The target is a SUKH-3 domain-containing protein from Streptomyces, or possibly one domain of it. The binding site spans loops, strands and an acidic helical patch.

Target sequence: MLTEAERREADELLASAGWYPGRDVSDRVPELVRFVVADLAAQECPVALSPAAEEFLKSYGFLDVEFPYDEGRTEHFNTCAKFCDDRAEEIRELSEGLQVPVFPVGWDSIEGGLAVIDPSGRFFYLHHTGFYYLGAELREAVIRLMNGRTEPAEEYYV

Starting design, a helical minibinder of 73 residues: SKPLEEVKEYVIEEVRKIRLIKDPEELKKAFEELEKEIREYLEARGMPKEAEKLIKGAKRVKKMFLKELIRQQ

Predicted starting complex, target first:
């Protein structure tokens, strides 16, 4: 759960990236989805756009959310998941552990990880050291990435 | 296991330093050294499969960092 201050900070970061209530980029979503699906299908990892991922991308897709990070640096979380070209092994492994499919929805510049959403809208993170839980929605995911507060994805395996 | 968790923490700290490198060749060399350290430490402890997983992860993040450096001009 985010504190009130963390929620306000996340709201400000999203607004600065161009998000607003009612934002709708549905007309751009099919091309991004085709790109992601094609990249994974080429790796024998067919994925399907879930309702949760679709609803997320229609509102939050195509954002570059910038935030301050360690050493006074600005880092970003981008909701165009264009780095799927060699991630199928990780996606299969995470899906098998969770016992639900996941769909890629973003990546970050801090740790170079790929963010994925499951059918209930939970965010998971494919990191170079393992898989992690990022929270139940984007604001939580951004704050957890910014503060380094992640949990092992194994805590959510069935 | 405890050795694996210690290496993961070390890798996180080293990647944080490497991402500050602005010269692509220097960045590549830093990742090469990190990969060597991962292999030596974990293989000496009988964990070669875990070493290969972490090295694969390091190679993926190296690729992303290099792409971002090029994009930044």
């Amino acid at each position: 759960m985010l504190t009130e201050a963390e929620r306000r900070e996340a709201d400000e970061l999203l607004a600065s990236a161009g998000w607003y209530p009612g934002r709708d980029v549905s007309d751009r979503v099919p091309e991004l989805v085709r790109f992601v699906v094609a990249d994974l299908a080429a790796q024998e990892c067919p994925v399907a756009l879930s309702p949760a991922a679709e609803e997320f991308l229609k509102s939050y897709g195509f954002l570059d959310v910038e935030f301050p990070y360690d050493e006074g640096r600005t880092e970003h979380f981008n909701t165009c998941a264009k780095f799927c070209d060699d991630r199928a092994e990780e996606i299969r492994e995470l899906s098998e552990g969770l016992q639900v499919p996941v769909f890629p929805v973003g990546w970050d510049s801090i740790e170079g990880g790929l963010a994925v959403i499951d059918p209930s809208g939970r965010f998971f993170y494919l990191h170079h050291t393992g898989f992690y839980y990022l929270g139940a929605e984007l604001r939580e995911a951004v704050i957890r990435l910014m503060n380094g507060r992640t949990e092992p994805a194994e805590e959510y395996y069935v | 296991s405890k050795p694996l968790e210690e290496v993961k923490e070390y890798v996180i700290e080293e990647v944080r330093k490497i991402r500050l490198i602005k010269d692509p060749e220097e960045l590549k060399k830093a990742f090469e050294e990190l990969e060597k350290e991962i292999r030596e430490y974990l293989e000496a402890r009988g964990m070669p499969k875990e070493a290969e997983k972490l090295i694969k992860g390091a190679k993926r993040v190296k690729k992303m960092f290099l792409k971002e450096l090029i994009r930044q001009q």

Every structure here is computed, and every gain, loss or tie is an estimate rather than a measurement.

The binder starts with helices 1 and 3 facing the target. Its Lys8, Ile12 and Leu54 meet target Thr129, while its Val15 and Val61 rest against target His128. Binder Lys53, Lys56 and Arg60 form salt bridges with target Glu93, Glu89 and Glu90, respectively. Each variant is made from, and compared with, the baseline, meaning the best design so far.

What does R19M do in binder helix 1?

Result: The prediction is about level, and the baseline stays. Arg19 lies against target Arg73 and Ile110 and hydrogen-bonds to the Ile110 backbone, whereas methionine only grazes them. Relief from the neighboring positive charge may offset the lost contacts.

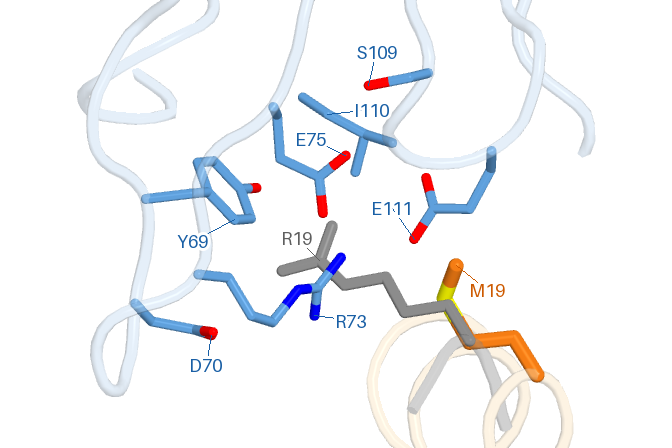
R19M near target Arg73, Ser109 and Ile110, with the old side chain gray, the new one orange and target residues blue. Only one of the repeated predictions is pictured each time, with dashes for its possible hydrogen bonds; only those that persist from model to model count as bonds in the text.

How does V15T/K56F fare?

Result: It is predicted to bind more weakly. In helix 1, Thr15 trades valine's packing on target His128 for a hydrogen bond to Glu111. In helix 3, Phe56 rests on target Asp86 and gives up lysine's salt bridge to Glu89. Either exchange could be responsible.

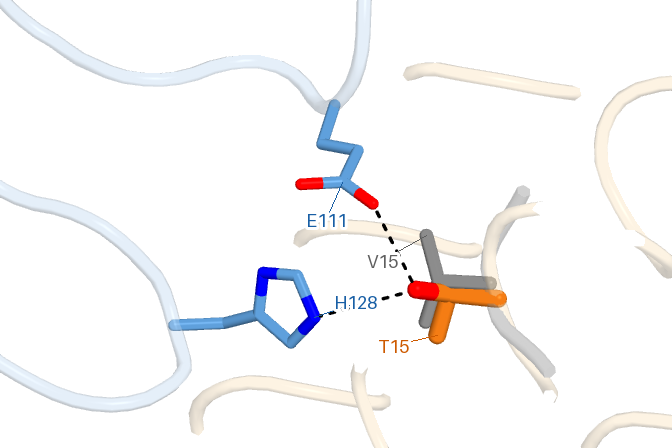
V15T beside target Glu111 and His128.

What follows from I18M in helix 1?

Result: The variant comes out ahead in the prediction, and Met18 joins the baseline. Neither isoleucine nor methionine keeps a steady contact with the target, so the contacts do not explain the gain.

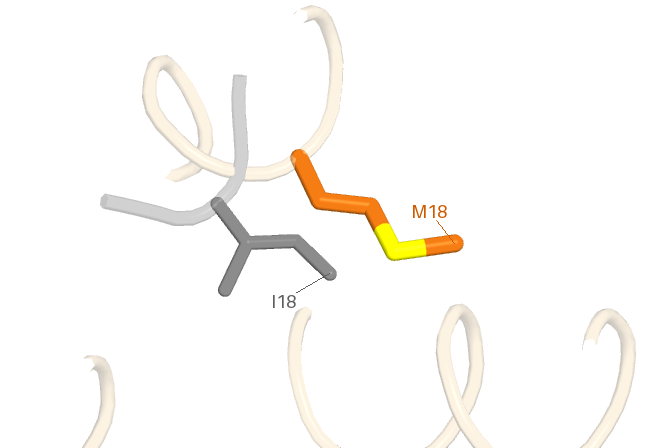
I18M, with no target residue near enough to draw.

How does the interface respond to R60A in helix 3?

Result: The modelled interface deteriorates sharply. Arg60 forms a salt bridge with target Glu90 and lies along Arg87 despite their like charges. With alanine, the binder cannot be placed reliably, suggesting that arginine's reach and charge outweigh any repulsion.

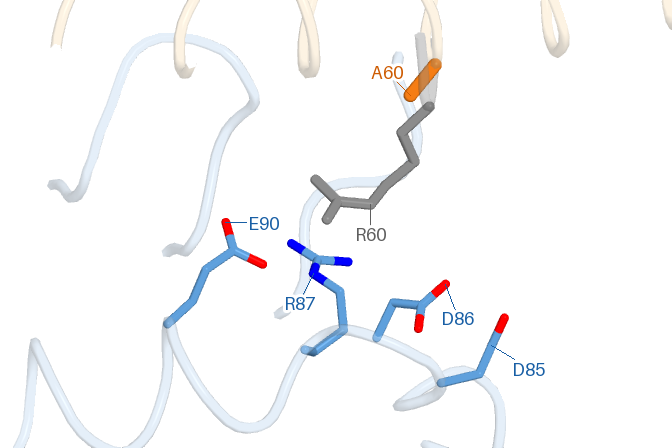
R60A near target Asp86, Arg87 and Glu90.

What happens with V15E/M64Y?

Result: The pair falls far behind in the prediction, with no dependable binding position. In the baseline, Val15 touches target His128, and Met64 in helix 3 covers target Ser109, Glu111 and Gly112. A new negative charge near Glu111 may be unfavorable, or tyrosine may fit poorly; this variant cannot separate the two.

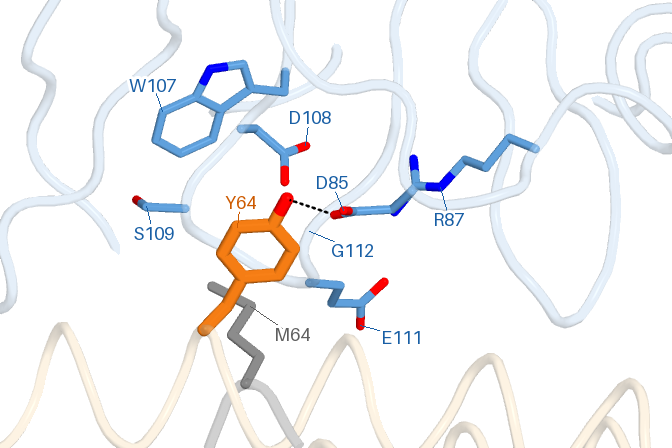
M64Y near target Trp107, Ser109, Glu111 and Gly112.

Where does K2E/M64L stand?

Result: Predicted binding is essentially unchanged, and neither change is kept. Binder position 2 has no lasting target contact either way. Leu64 retains only methionine's contact with target Glu111, while binder Arg60 gains a hydrogen bond to the target's Asp86 backbone, which may compensate.

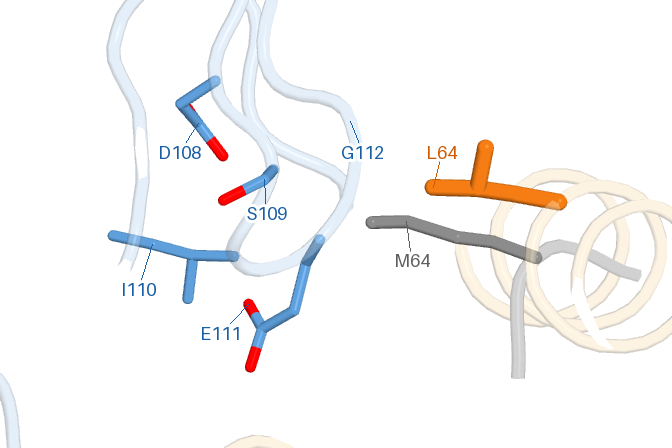
M64L beside target Ser109, Glu111 and Gly112.

What is the effect of G57T in helix 3?

Result: The variant is predicted to bind far more weakly. Gly57 just brushes target His128, and with threonine the binder's placement becomes uncertain. There may be too little room here for a branched side chain.

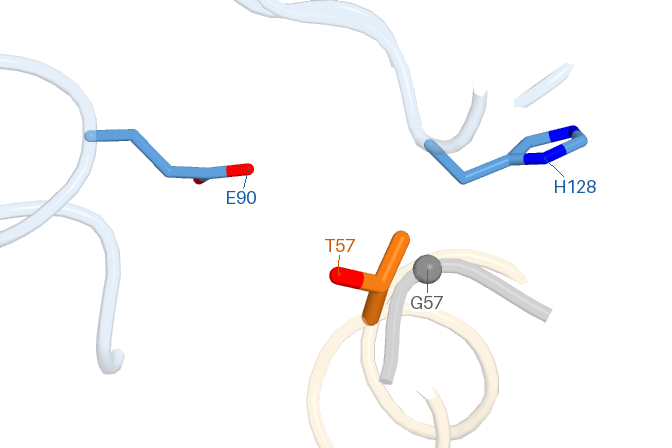
G57T near target Glu90 and His128.

How does G57R/K63D compare with the baseline?

Result: It comes out far behind in the prediction. Unlike glycine, Arg57 forms salt bridges with target Glu90 and Glu93 and presses on His128, and binder Arg60 adds a bridge to target Asp86. Position 63, also in helix 3, has no steady partner before or after. These contacts do not account for the loss, though crowding at 57 or an aspartate near an acidic surface might.

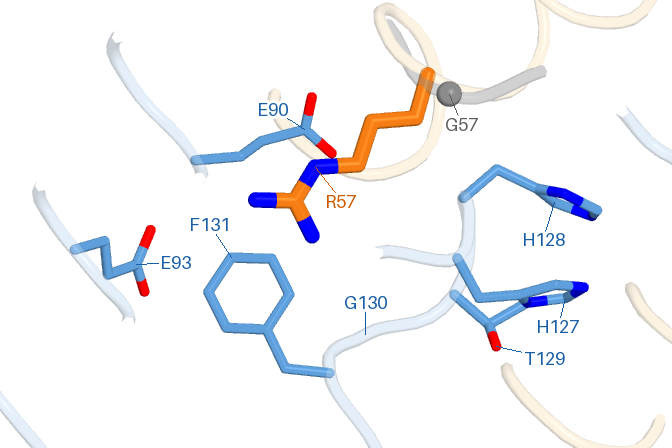
G57R among target Glu90, Glu93 and His128.

What does R19N do?

Result: The modelled interface deteriorates. In this baseline, Arg19 has a salt bridge to target Glu75 as well as its hydrogen bond to the Ile110 backbone, and the shorter, neutral asparagine makes neither. Binder Arg16 gains contacts with target Tyr69 and Glu111, but binder Val11 and Met64 lose touch with target Thr129 and Ser109, respectively. The earlier R19M had no Glu75 bridge to lose, which may explain its milder outcome.

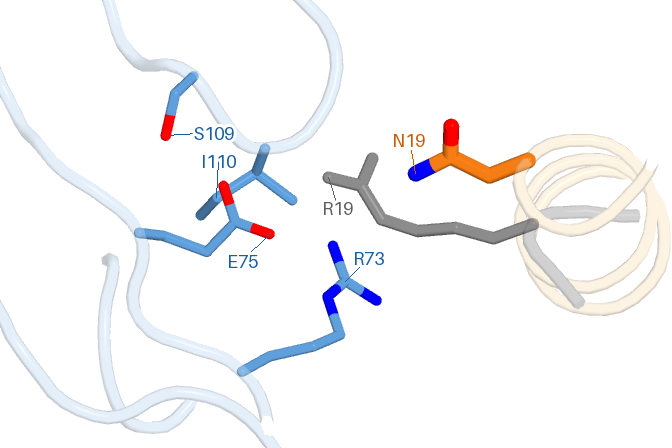
R19N near target Arg73, Glu75 and Ile110.

How does K8H in helix 1 fare?

Result: Predicted binding is much weaker, and no reliable complex emerges. Lys8 lies against target Thr129 and hydrogen-bonds to its backbone. The shorter, stiffer histidine probably cannot reproduce that arrangement.

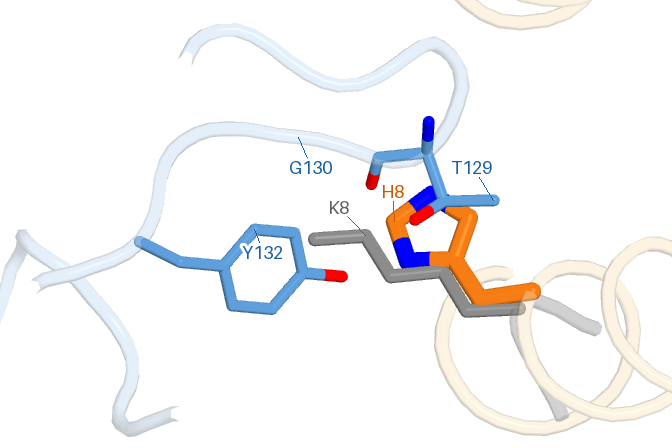
K8H beside target Thr129, Gly130 and Tyr132.

What comes of L54I in helix 3?

Result: The variant drops far behind in the prediction. Leu54 sits against target Thr129, whereas the isoleucine variant has no trustworthy docking position. Both residues are nonpolar and equal in size, so the position of the branch seems to matter.

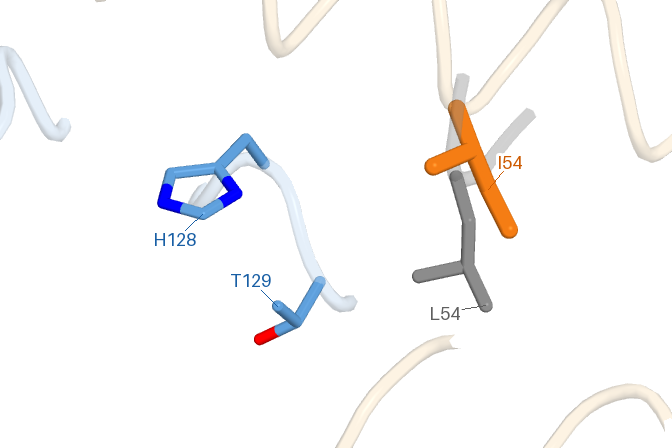
L54I beside target His128 and Thr129.

What does G57V/A58Y do in the same helix?

Result: The modelled interface deteriorates greatly. Glycine and alanine only skim target His128; both replacements press against it, and Tyr58 adds a hydrogen bond to it. The binder shifts, bringing its Lys63, Met64 and Phe65 to target Asp85, Trp107 and Glu111, respectively, while its Lys8 and Val11 leave target Thr129. The added bulk plausibly levers helix 1 off that loop.

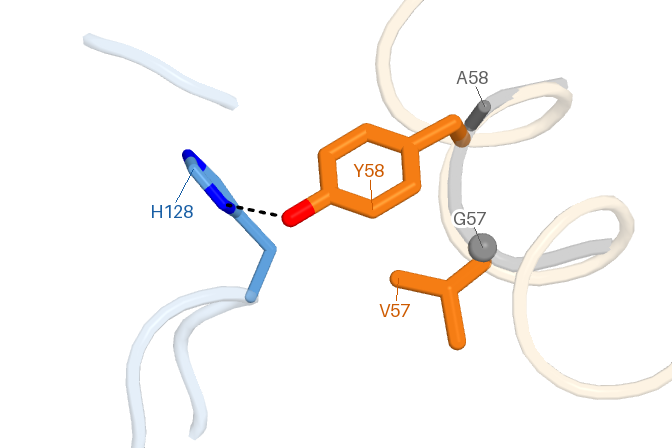
G57V/A58Y at target His128, with the old binder laid onto the new pose.

Where does L54M stand?

Result: It is predicted to bind far more weakly. Leucine's contact with target Thr129 gives way to an uncertain binding arrangement. Together with L54I, this suggests that the position depends on leucine's shape as well as its nonpolar character.

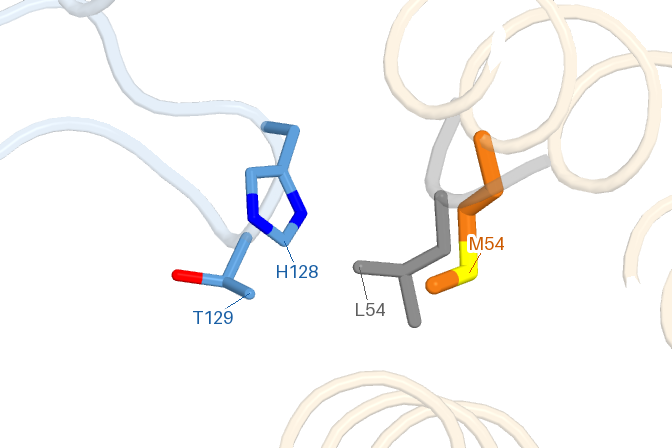
L54M near target His128 and Thr129.

What happens with R19E?

Result: The variant comes out behind in the prediction. Glu19 turns the repulsion with target Arg73 into a salt bridge but gives up arginine's links to Glu75 and the Ile110 backbone. Binder Arg16 and Lys63 gain salt bridges, while Val11 and Met64 lose the same contacts as with R19N. The new charge pairs apparently do not cover these losses.

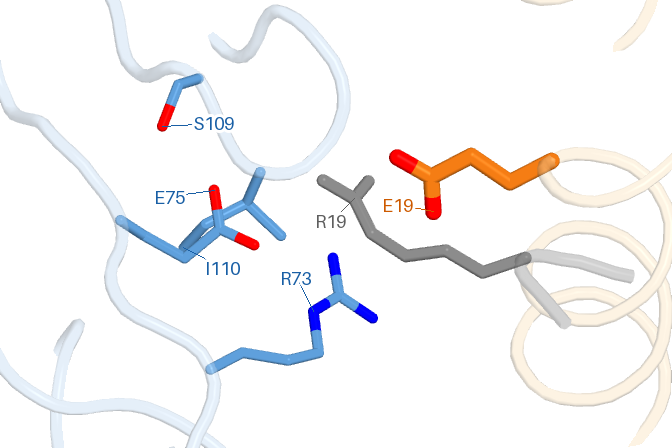
R19E beside target Arg73, Glu75 and Ile110.

How does R19K/P24I fare?

Result: The pair is predicted to bind more tightly, and both changes enter the baseline. Lys19 keeps the links to target Glu75 and Ile110 and adds a hydrogen bond to the Ser109 backbone. It remains near target Arg73 without lying against it, and binder Phe65 now reaches target Glu111. Position 24, in helix 2, has no steady target contact as proline or isoleucine but could affect the fold, so the credit cannot be assigned.

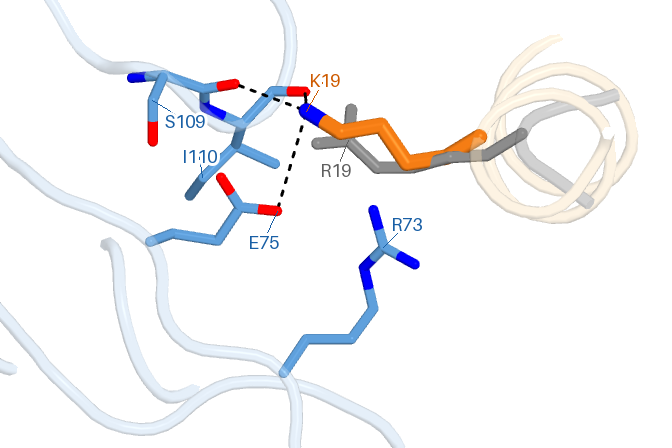
R19K among target Arg73, Glu75, Ser109 and Ile110.

What is the effect of K56R?

Result: The prediction is roughly a tie, so Lys56 stays. Both side chains form a salt bridge with target Glu89, suggesting that either positive residue serves.

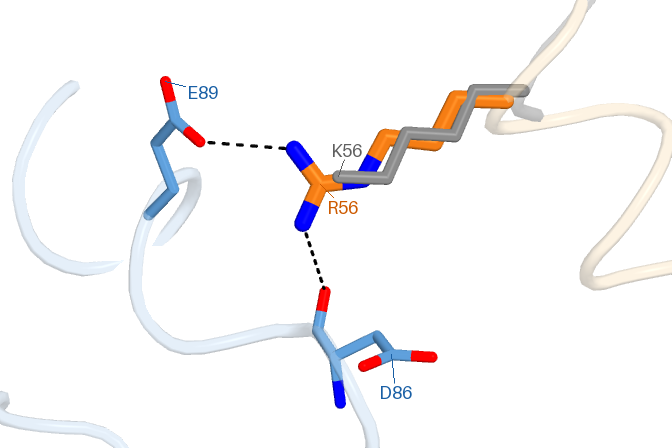
K56R near target Asp86 and Glu89.

What about K56R/M64K?

Result: The modelled interface deteriorates. Here Arg56 loses the bridge to target Glu89, and Lys64 keeps methionine's contacts with target Glu111 and Gly112 but not Ser109. Since K56R alone is neutral, Lys64 is the likelier cause, perhaps because its charged tip is costly to shield from water.

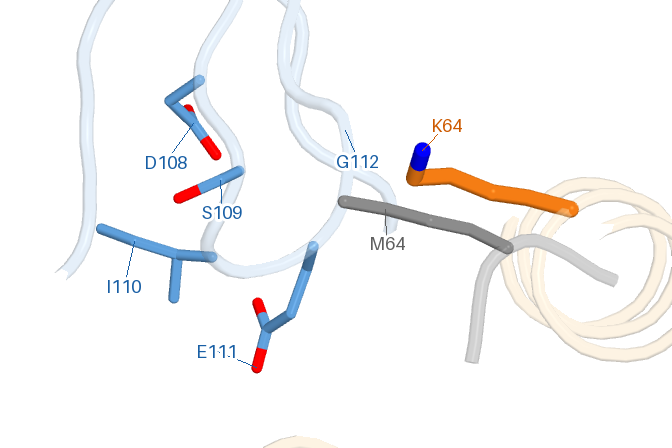
M64K beside target Ser109, Glu111 and Gly112.

What does M64F do?

Result: The modelled interface improves, and Phe64 is kept. It preserves methionine's contacts with target Ser109, Glu111 and Gly112 and also reaches Trp107, while binder Lys63 gains a salt bridge to target Asp85. A broad, nonpolar ring probably suits the surface beside the tryptophan.

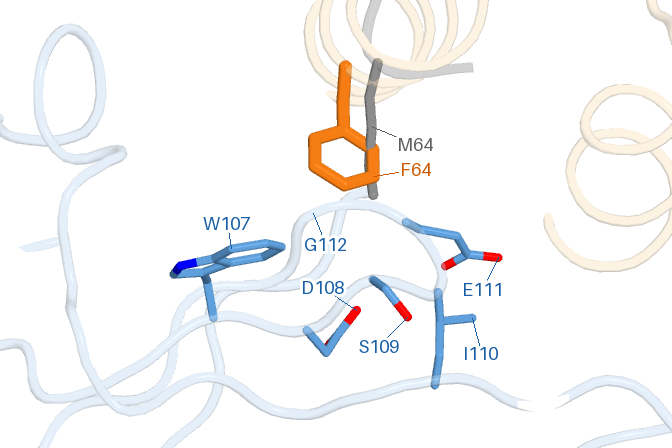
M64F against target Trp107, Ser109, Glu111 and Gly112.

The best design overall carries I18M/R19K/P24I/M64F. It comes out far ahead of the start in the prediction, and its interface is modelled with confidence.

Final sequence: SKPLEEVKEYVIEEVRKMKLIKDIEELKKAFEELEKEIREYLEARGMPKEAEKLIKGAKRVKKFFLKELIRQQ

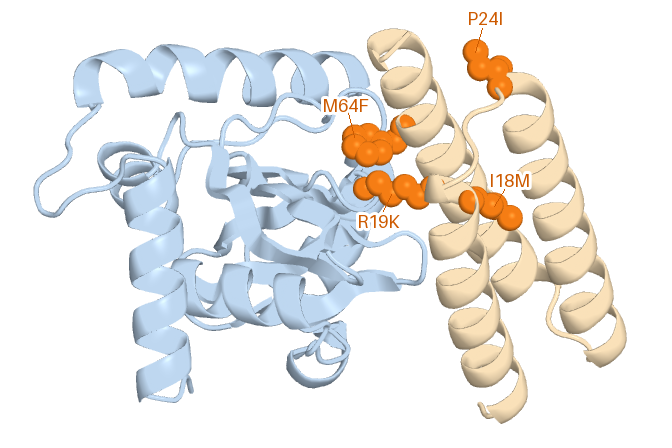
The final complex, with the target pale blue, the binder pale orange and the side chains changed by I18M/R19K/P24I/M64F as orange spheres.

Against this target, the predictions favor a close fit around its His128 and Thr129. Binder Lys8 reaches the loop's backbone, Leu54 supplies a particular nonpolar shape, and Ile12, Val15 and Val61 add packing, with small residues at 57 and 58 apparently leaving room. They also favor long, positive binder side chains facing the target's acids: Arg60 at Asp86 and Glu90, lysine or arginine at 56 for Glu89, and Lys19 at Glu75, supported by Lys53 at Glu93 and Lys63 at Asp85. At binder position 64, phenylalanine does best of the residues tried. Met18 helps for reasons the contacts do not reveal, and Lys19 and Ile24 are supported only as a pair.

The predictions argue against shortening Lys8 or Arg60, reshaping Leu54, adding bulk around 57 and 58, or placing asparagine or glutamate at 19. Paired changes cast doubt on polar residues at 15 and lysine at 64. An extra salt bridge or hydrogen bond is no guarantee of tighter predicted binding, especially when existing contacts are lost along the way.